# A nanobody against the helical face of a VbhA domain protein

The chemical problem at this site was to cover hydrophobic side chains that lie among charged ones. The target, an antitoxin VbhA domain-containing protein from Eubacteriales, presents isoleucines on helices that also carry glutamates and lysines. Burying an isoleucine is generally favorable, whereas stripping water from the charge next door carries a cost unless a polar partner takes its place.

Target sequence: MIGISQNTKLEIAVEIMAAKIAKTSKEGYTINDEKMQQLIKERNEMYIGNEDIINKIIKEYGSEIKRDYNNI

Starting nanobody: EVKLVESGGGLVQPGGSLRLSCAASGFVSGIFRTAWYRQTPGKQRDLVADIFISGRTNYGDSVKGRFTISRDNTKNTVYLQMNSLKPEDTAVYYCTAVSPDEDDEGDLSESWGQGTQVTVSS

The two are predicted to dock like this:
């Protein structure tokens, strides 16, 4: 069903989430901002193995992070 | 879909060097991770090195300090520079890439090359 191991999928999601949080922090958002709080909540859900959140991270944030690396 | 072609394998004496290439084509902008694995007959394949879209790298313990993974985004190619080669490095080396699944955007799929033989012998 899935073409790669769950450990590899999680490792890639961890990379994407770390990049998204770092980008959001560089844009001036802090822990007091709802946008940052949502990212932190999603990161926590990723680490406890919530597959829906892992898939969301890859799909939504992965596309954004790829654009940053590929277009600049 | 991502297609991978390995090259650069061959026969080399102990202490020698080789550079393997993994050329990617197709949906190359979607690659999150490229890795080299190696396999000897009758054994499981082992991770040699990988490189992530961010540039972060990892190495297997037996190759640290001797092998270097690198990426040239203008050529969509990942390299493995292998120095100080030992007979224990003899194996088929496979390149793999992880990218989004074309049919299920939240899933990842893994593409594999055909392999290139490295033989280290006197």
């Amino acid at each position: 069903m899935i073409g790669i191991s769950q450990n590899t999928k999680l490792e890639i999601a961890v990379e994407i989430m770390a990049a998204k949080i770092a980008k959001t922090s560089k844009e001036g958002y802090t822990i007091n901002d709802e946008k940052m709080q949502q990212l932190i909540k999603e990161r926590n859900e990723m680490y406890i193995g919530n597959e829906d959140i892992i898939n969301k991270i890859i799909k939504e944030y992965g596309s954004e992070i790829k654009r940053d690396y590929n277009n600049i | 879909e991502v297609k991978l072609v390995e090259s650069g394998g061959g026969l080399v004496q102990p202490g020698g060097s080789l550079r393997l290439s993994c050329a990617a084509s197709g949906f190359v902008s979607g690659i999150f991770r490229t890795a080299w694995y190696r396999q000897t007959p009758g054994k499981q394949r082992d991770l040699v090195a990988d490189i992530f879209i961010s540039g972060r790298t990892n190495y297997g313990d037996s190759v640290k300090g001797r092998f270097t993974i690198s990426r040239d985004n203008t050529k969509n190619t990942v390299y493995l520079q292998m120095n100080s080669l030992k007979p224990e490095d003899t194996a088929v080396y496979y390149c793999t890439a992880v990218s989004p699944d074309e049919d299920d955007e939240g899933d990842l799929s893994e593409s594999w090359g055909q392999g290139t033989q490295v033989t280290v012998s006197s």

All structures and binding outcomes here were computed, and none was measured in an experiment. Residues are numbered sequentially along each chain, without an antibody numbering scheme.

In the starting model, binder F32 in CDR1 lay against target I12, I16, G62 and K66. CDR2 faced target E11 and E15 and reached across to Y69, while CDR3 covered target I4, K9, I12 and I58. A script chose the swaps, and each variant was built on the running best and compared with it.

## The rim of the site

What S29R did to predicted binding was leave it about as it was. Binder S29, in CDR1, had made a backbone hydrogen bond to target N70, whereas the arginine only brushed target K66 and N71. Meanwhile, the binder's framework residues N73 and N76 settled against target N70 and I72, respectively, perhaps offsetting the loss. The starting design remained the running best.

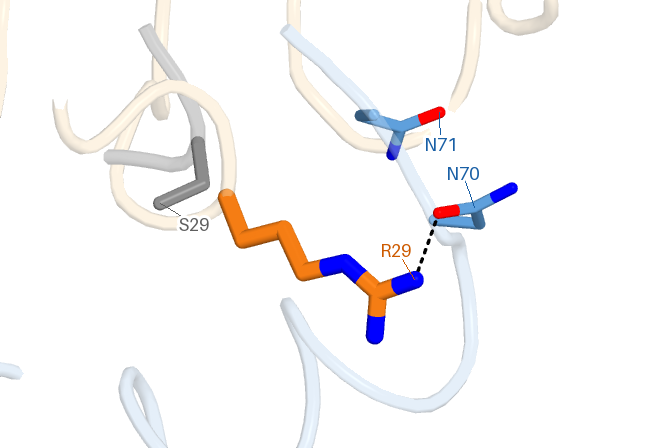
S29R beside target N70 and N71, with the old side chain in gray, the new one in orange and target residues in blue. These views use one predicted model apiece and draw its polar contacts as dashes; the discussion ignores those that don't recur across predictions.

Once S109R was introduced, the modelled interaction persisted at much the same strength. Serine and arginine alike only grazed target I4 from this CDR3 position, so the added charge found no partner. A few contacts elsewhere lapsed, including that of binder V98 with target I4, at no evident cost. The swap was not kept.

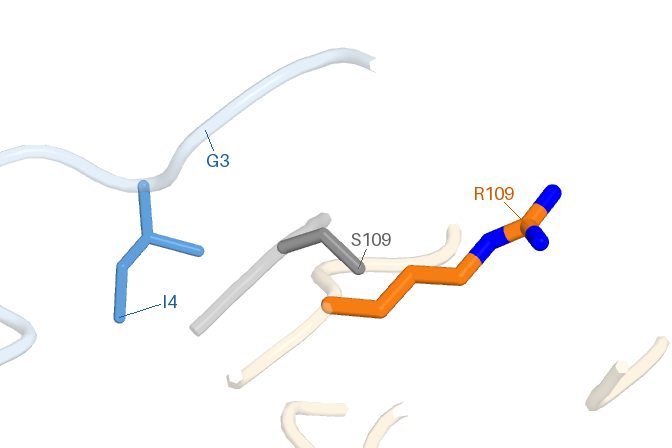
S109R near target G3 and I4.

## The isoleucine patch and its neighboring glutamates

Checked in silico, V98T looked like an upgrade, and it became the running best. Binder V98, in CDR3, had rested on target I4 and I12, and threonine did the same. The two side chains have nearly the same branched shape, with a hydroxyl replacing one methyl. A little polarity may suit a spot near target T8, but the unchanged contacts did not explain the gain.

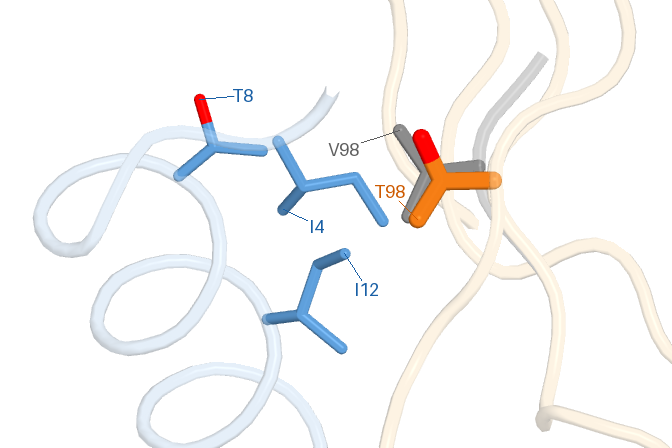
V98T among target I4, T8 and I12.

What V28I+L108N+E110D did to predicted binding was weaken it severely. Binder L108 had covered target I4, K9, I12 and I58, binder E110 had leaned on target I4, and binder V28 had hardly reached target I72. The variant could not be placed reliably on the target, so its new contacts were unknown. Putting a polar amide among three isoleucines seemed the likeliest problem, although no swap was tested alone. All three were discarded.

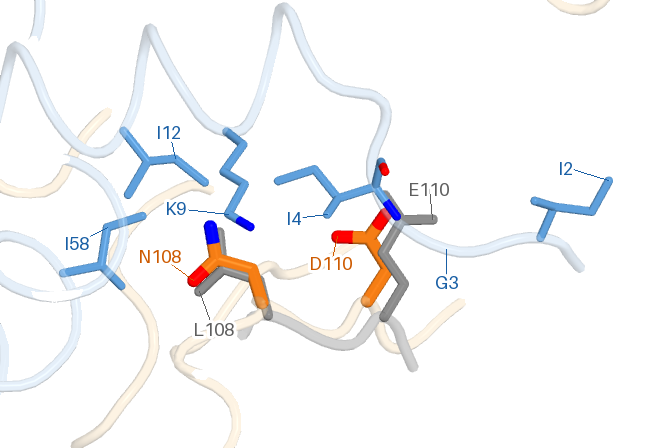
L108N and E110D with target residues including I4, K9, I12 and I58.

Once R56Q was introduced, the computed interaction weakened. In the running best, this CDR2 arginine formed salt bridges with both target E11 and E15. Glutamine still lay against target E15 but had no charge to offer either carboxylate, which plausibly accounted for the loss. Arginine stayed.

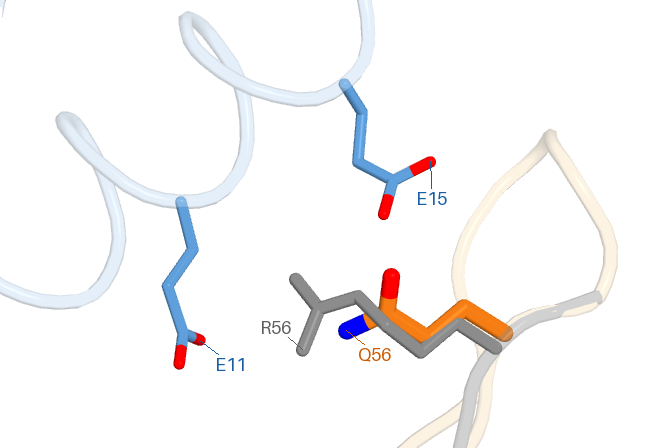
R56Q facing target E11 and E15.

## Between the helices and along the lysine-bearing face

In the computed comparison, S29T+F32Y+G106L looked like a downgrade and was set aside. The new tyrosine kept the phenylalanine's contacts with target I12, I16, G62 and K66 and added I58. Binder T29 made a backbone hydrogen bond to target N70, where serine had by then only skimmed K66, and binder L106 rested on target K59, which glycine had scarcely reached. Against these gains, binder R56 lost its salt bridge to target E11. Burying the tyrosine hydroxyl may also have been costly, but the three effects could not be separated.

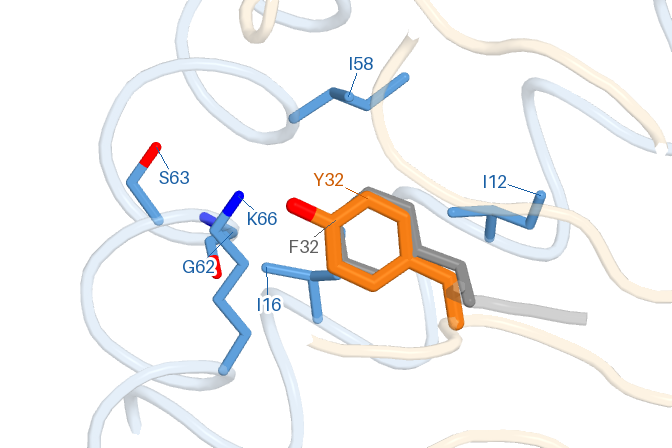
F32Y surrounded by target I12, I16, I58, G62, S63 and K66.

The predicted effect of G30S+I53L+L108F was to weaken binding. Beforehand, binder G30 had been just within reach of target K66, binder I53 had lain on target K66 and Y69, and binder L108 had occupied the isoleucine patch. No trustworthy arrangement emerged for the variant. Losing glycine's flexibility, moving a side-chain branch or inserting a rigid ring could each have spoiled the fit, and none was carried forward.

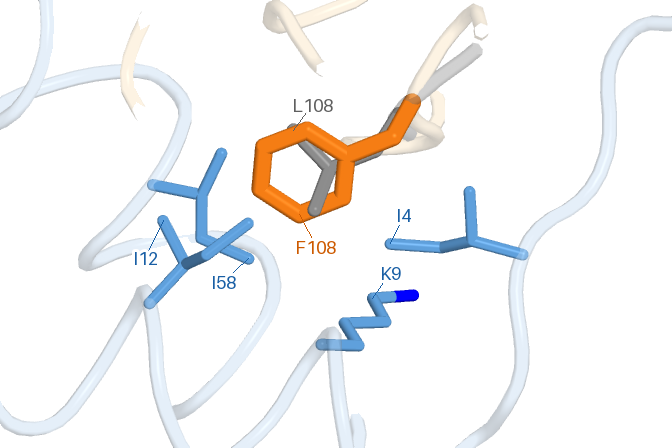
L108F beside target I4, K9, I12 and I58.

With G106W in place, the modelled interaction weakened. This CDR3 glycine had passed lightly by target K9, N55, I58 and K59. For all its size, tryptophan made substantial contact only with target N55, and the bridge from binder R56 to target E11 disappeared again. Both variants with a bulky residue here shared that loss, suggesting that bulk might shift how the nanobody sits. Glycine was retained.

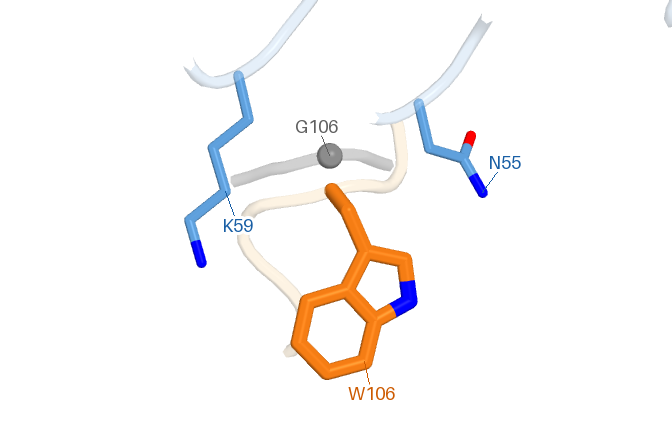
G106W near target N55 and K59.

Checked in silico, P100Y looked like an improvement. Proline, in CDR3, had only grazed target K66. Tyrosine lay along target G62, S63 and K66 and hydrogen-bonded to the backbone at I58, G62 and S63. A glycine leaves a helix's backbone exposed, and this probably gave the ring a flat seat and the hydroxyl accessible partners. Elsewhere, binder N58 gained a hydrogen bond to target E11 and binder W112 met target M1, while binder L108 drew away from target K9 and I12. Y100 joined T98 in the running best.

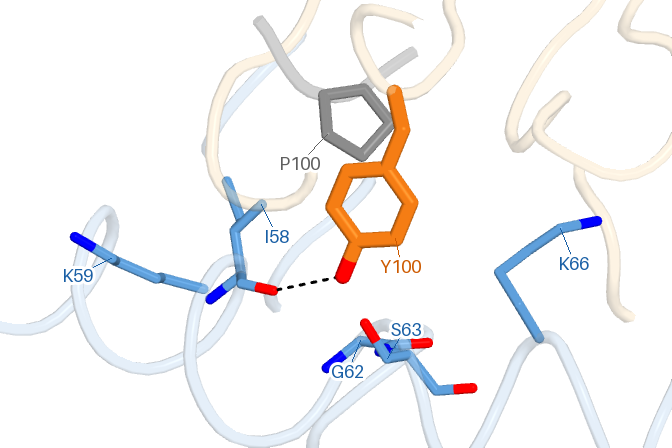
P100Y alongside target I58, K59, G62, S63 and K66.

What S29E did to expected binding was leave it essentially unchanged. Glutamate preserved serine's backbone hydrogen bonds to target K66 and N70, although binder W112 slipped off target M1. Since arginine had been tolerated too, side-chain charge seemed to matter little at this rim position. The running best kept serine.

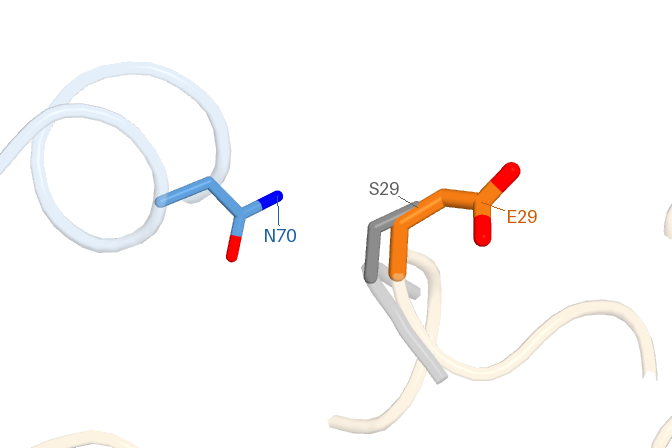
S29E next to target N70.

Once Y100T was introduced, the predicted interaction weakened. Threonine made only a glancing contact with target I58, giving up the tyrosine's packing and its hydrogen bonds to the helix backbone. The contacts gained by binder N58 and W112 also went, and binder L108 returned to target K9 and I12. A hydroxyl apparently was not enough without the ring's reach and surface, so tyrosine stayed.

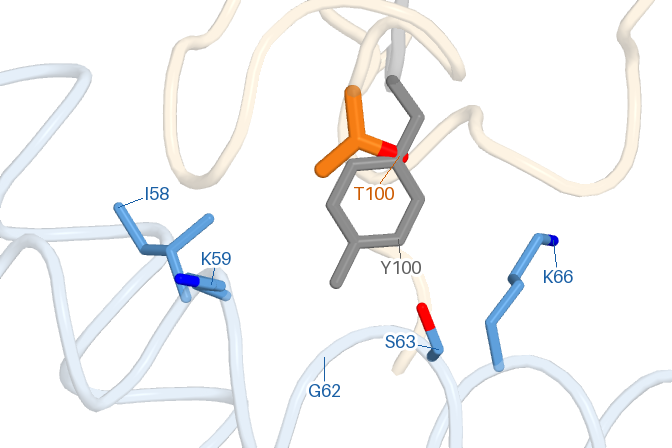
Y100T opposite target I58, K59, G62, S63 and K66.

## CDR2 and the target's tail

By computation, F52L+E105S+S109E looked like an upgrade, and all three swaps entered the running best. In CDR2, leucine kept the phenylalanine's contacts with target E11 and E15 but not I12. Binder S105 gave up glutamate's hydrogen bond to target S63 and merely brushed K59, while binder E109 stayed as marginal to target I4 as serine had been.

The new contacts appeared elsewhere. Binder I31 reached target I72, binder R33 met target I12, and binder I53 made a backbone hydrogen bond to target N71. In exchange, binder S29 lost its bond to target N70, and binder R56 its bridge to target E11. The nanobody may have settled more favorably toward the target's tail, but no single swap could be credited.

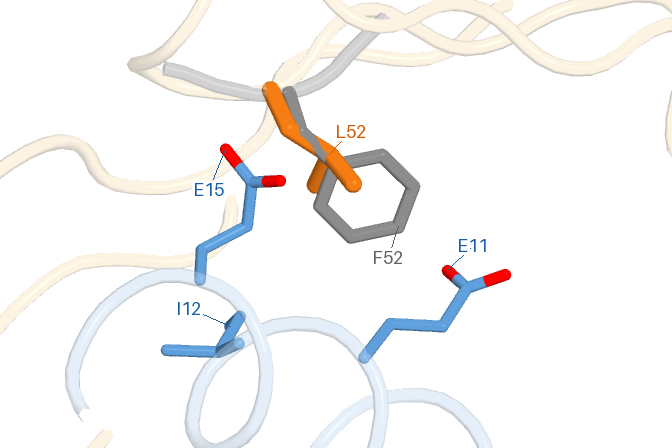
F52L beside target E11, I12 and E15.

What I53R did to modelled binding was leave it roughly level. Arginine held on to target Y69 but lost isoleucine's contact with target K66 and the backbone bond to N71. Binder R33 gained a hydrogen bond to target T8 and binder R56 re-engaged target E11, while CDR1 lost two backbone bonds to target K66. This looked like an even trade between the two sides of the site, and isoleucine remained.

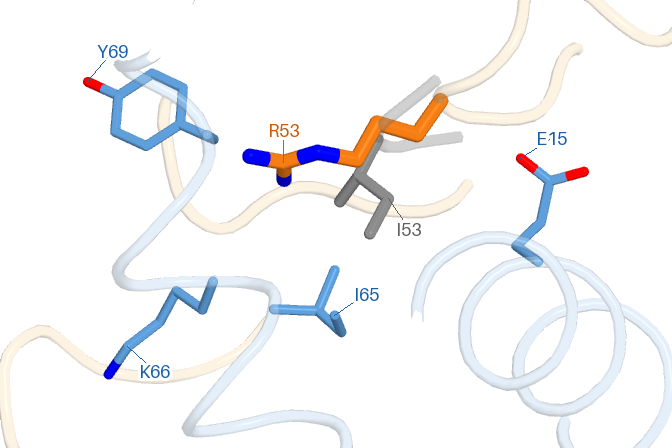
I53R among target E15, I65, K66 and Y69.

## CDR3 and CDR2 across the two helices

Once Y100K was introduced, the computed interaction weakened sharply. Tyrosine had covered target G62 and S63 and bonded to the backbone of I58 and S63, whereas lysine hardly reached target S63 and K66. Contacts with target N71 and I72 in the tail were lost as well. Like threonine, lysine lacked the ring, and it may have been further penalized for bringing a positive charge near target K59 and K66. It was rejected.

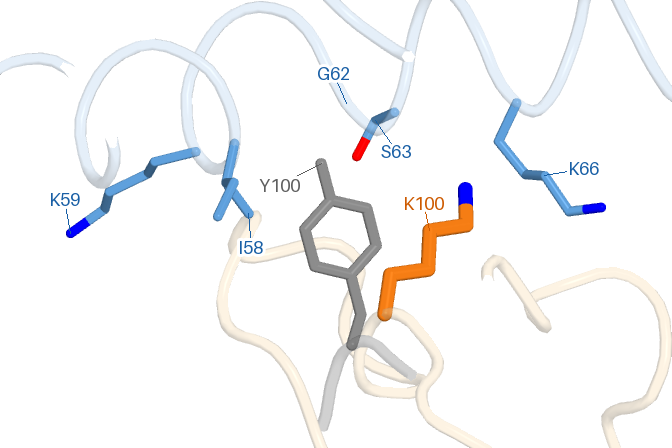
Y100K near target I58, K59, G62, S63 and K66.

Checked in silico, T98I looked like a step down. Both side chains touched target I4, T8 and I12, and binder Y100 even gained a contact with target I58, so the contacts offered no clear cause. Threonine had now outperformed both valine and isoleucine, which suggested a preference for a small, partly polar residue here. It was kept.

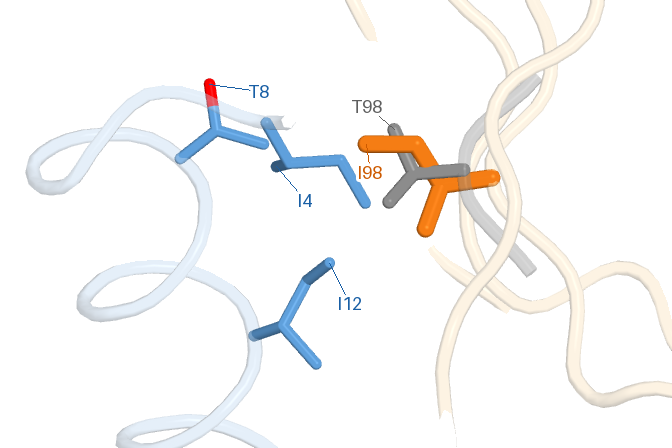
T98I against target I4, T8 and I12.

What R56K did to predicted binding was weaken it, even though the charge was conserved. By this stage the arginine only skirted target V14 and E15, and lysine skirted E15 alone. The visible losses were remote, as binder I31, I53 and framework R71 gave up contacts with the target's tail. With glutamine also disfavored, arginine's length or guanidinium group may have mattered beyond its charge, though these faint local contacts could not show how. Arginine was retained.

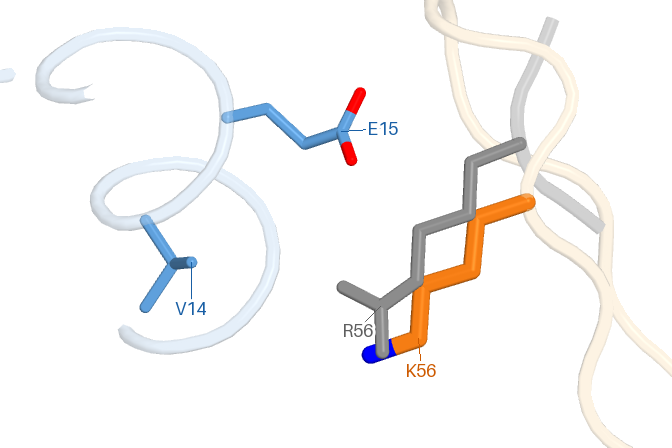
R56K beside target V14 and E15.

## CDR1 from the tail to the center

With I31E in place, the modelled interaction weakened. Binder I31 had rested on target I72 and made a backbone hydrogen bond to target K66. Glutamate found no lasting contact, even with that lysine nearby, and CDR2 lost backbone bonds to target N71 and E15. The isoleucine, which stayed, probably helped hold CDR1 and the target's tail together.

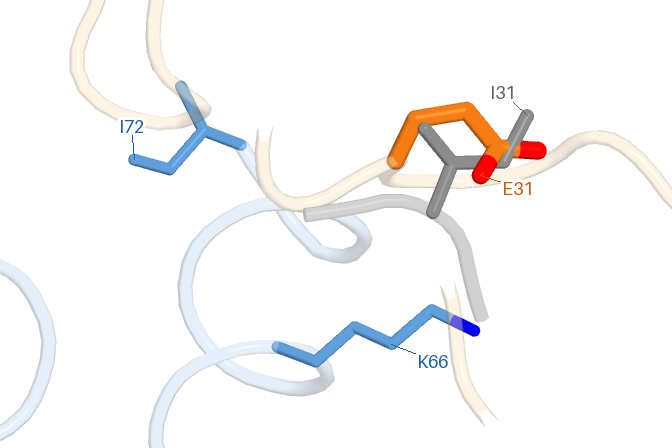
I31E near target K66 and I72.

In the computed comparison, F32D looked like a major downgrade and was discarded. Phenylalanine had spanned both helices, touching target I12 and I16 on one and G62 and K66 on the other. Aspartate reached only target I12, and CDR1 also lost two backbone bonds to target K66 and its hold on I72. A short, charged side chain probably left this hydrophobic space unfilled while being costly to bury.

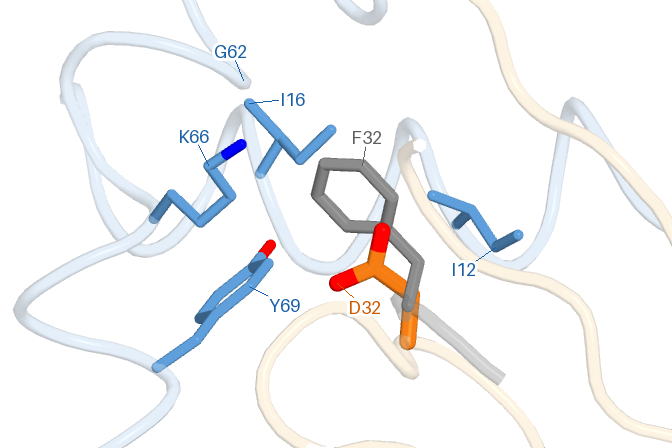
F32D among target I12, I16, G62, K66 and Y69.

## The interface as a whole

The best design overall carried F52L+V98T+P100Y+E105S+S109E. It was predicted to bind far better than the starting nanobody, with moderate confidence in the modelled interface.

Final sequence: EVKLVESGGGLVQPGGSLRLSCAASGFVSGIFRTAWYRQTPGKQRDLVADILISGRTNYGDSVKGRFTISRDNTKNTVYLQMNSLKPEDTAVYYCTATSYDEDDSGDLEESWGQGTQVTVSS

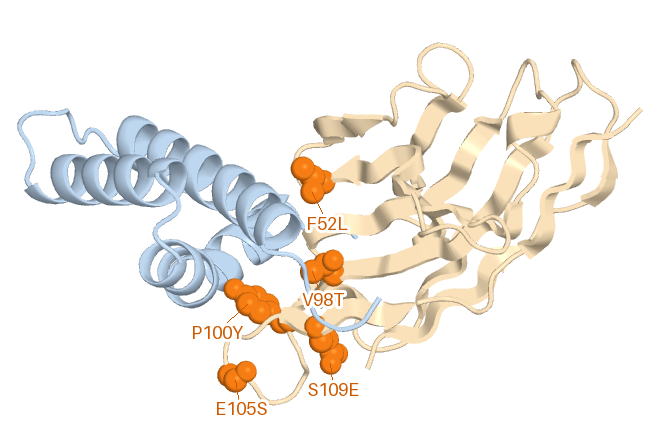
The final complex, with the target in pale blue, the binder in pale orange and the side chains that differ from the start as orange spheres.

The predictions favored a binder with two aromatic anchors: phenylalanine at 32 to span the helices, and tyrosine at 100 to lie over target G62 and S63 and bond to the helix backbone. Around these, they favored a small, partly polar threonine at 98, a hydrophobic isoleucine at 31 against target I72, and arginine at 56 near the target's glutamates. Leucines at binder positions 52 and 108 also belonged to the favored design, although the evidence for both came only from combined swaps.

Binder positions 29, 53 and 109 accepted a charged residue with little predicted change. The models argued against charge at 31, 32 or 100, at least as tried, and against a short side chain at 100, a purely hydrophobic one at 98 and bulk at 106. Added contact alone did not reliably improve predicted binding, and the favored side chains were those whose shape and polarity appeared to match the surface beneath them.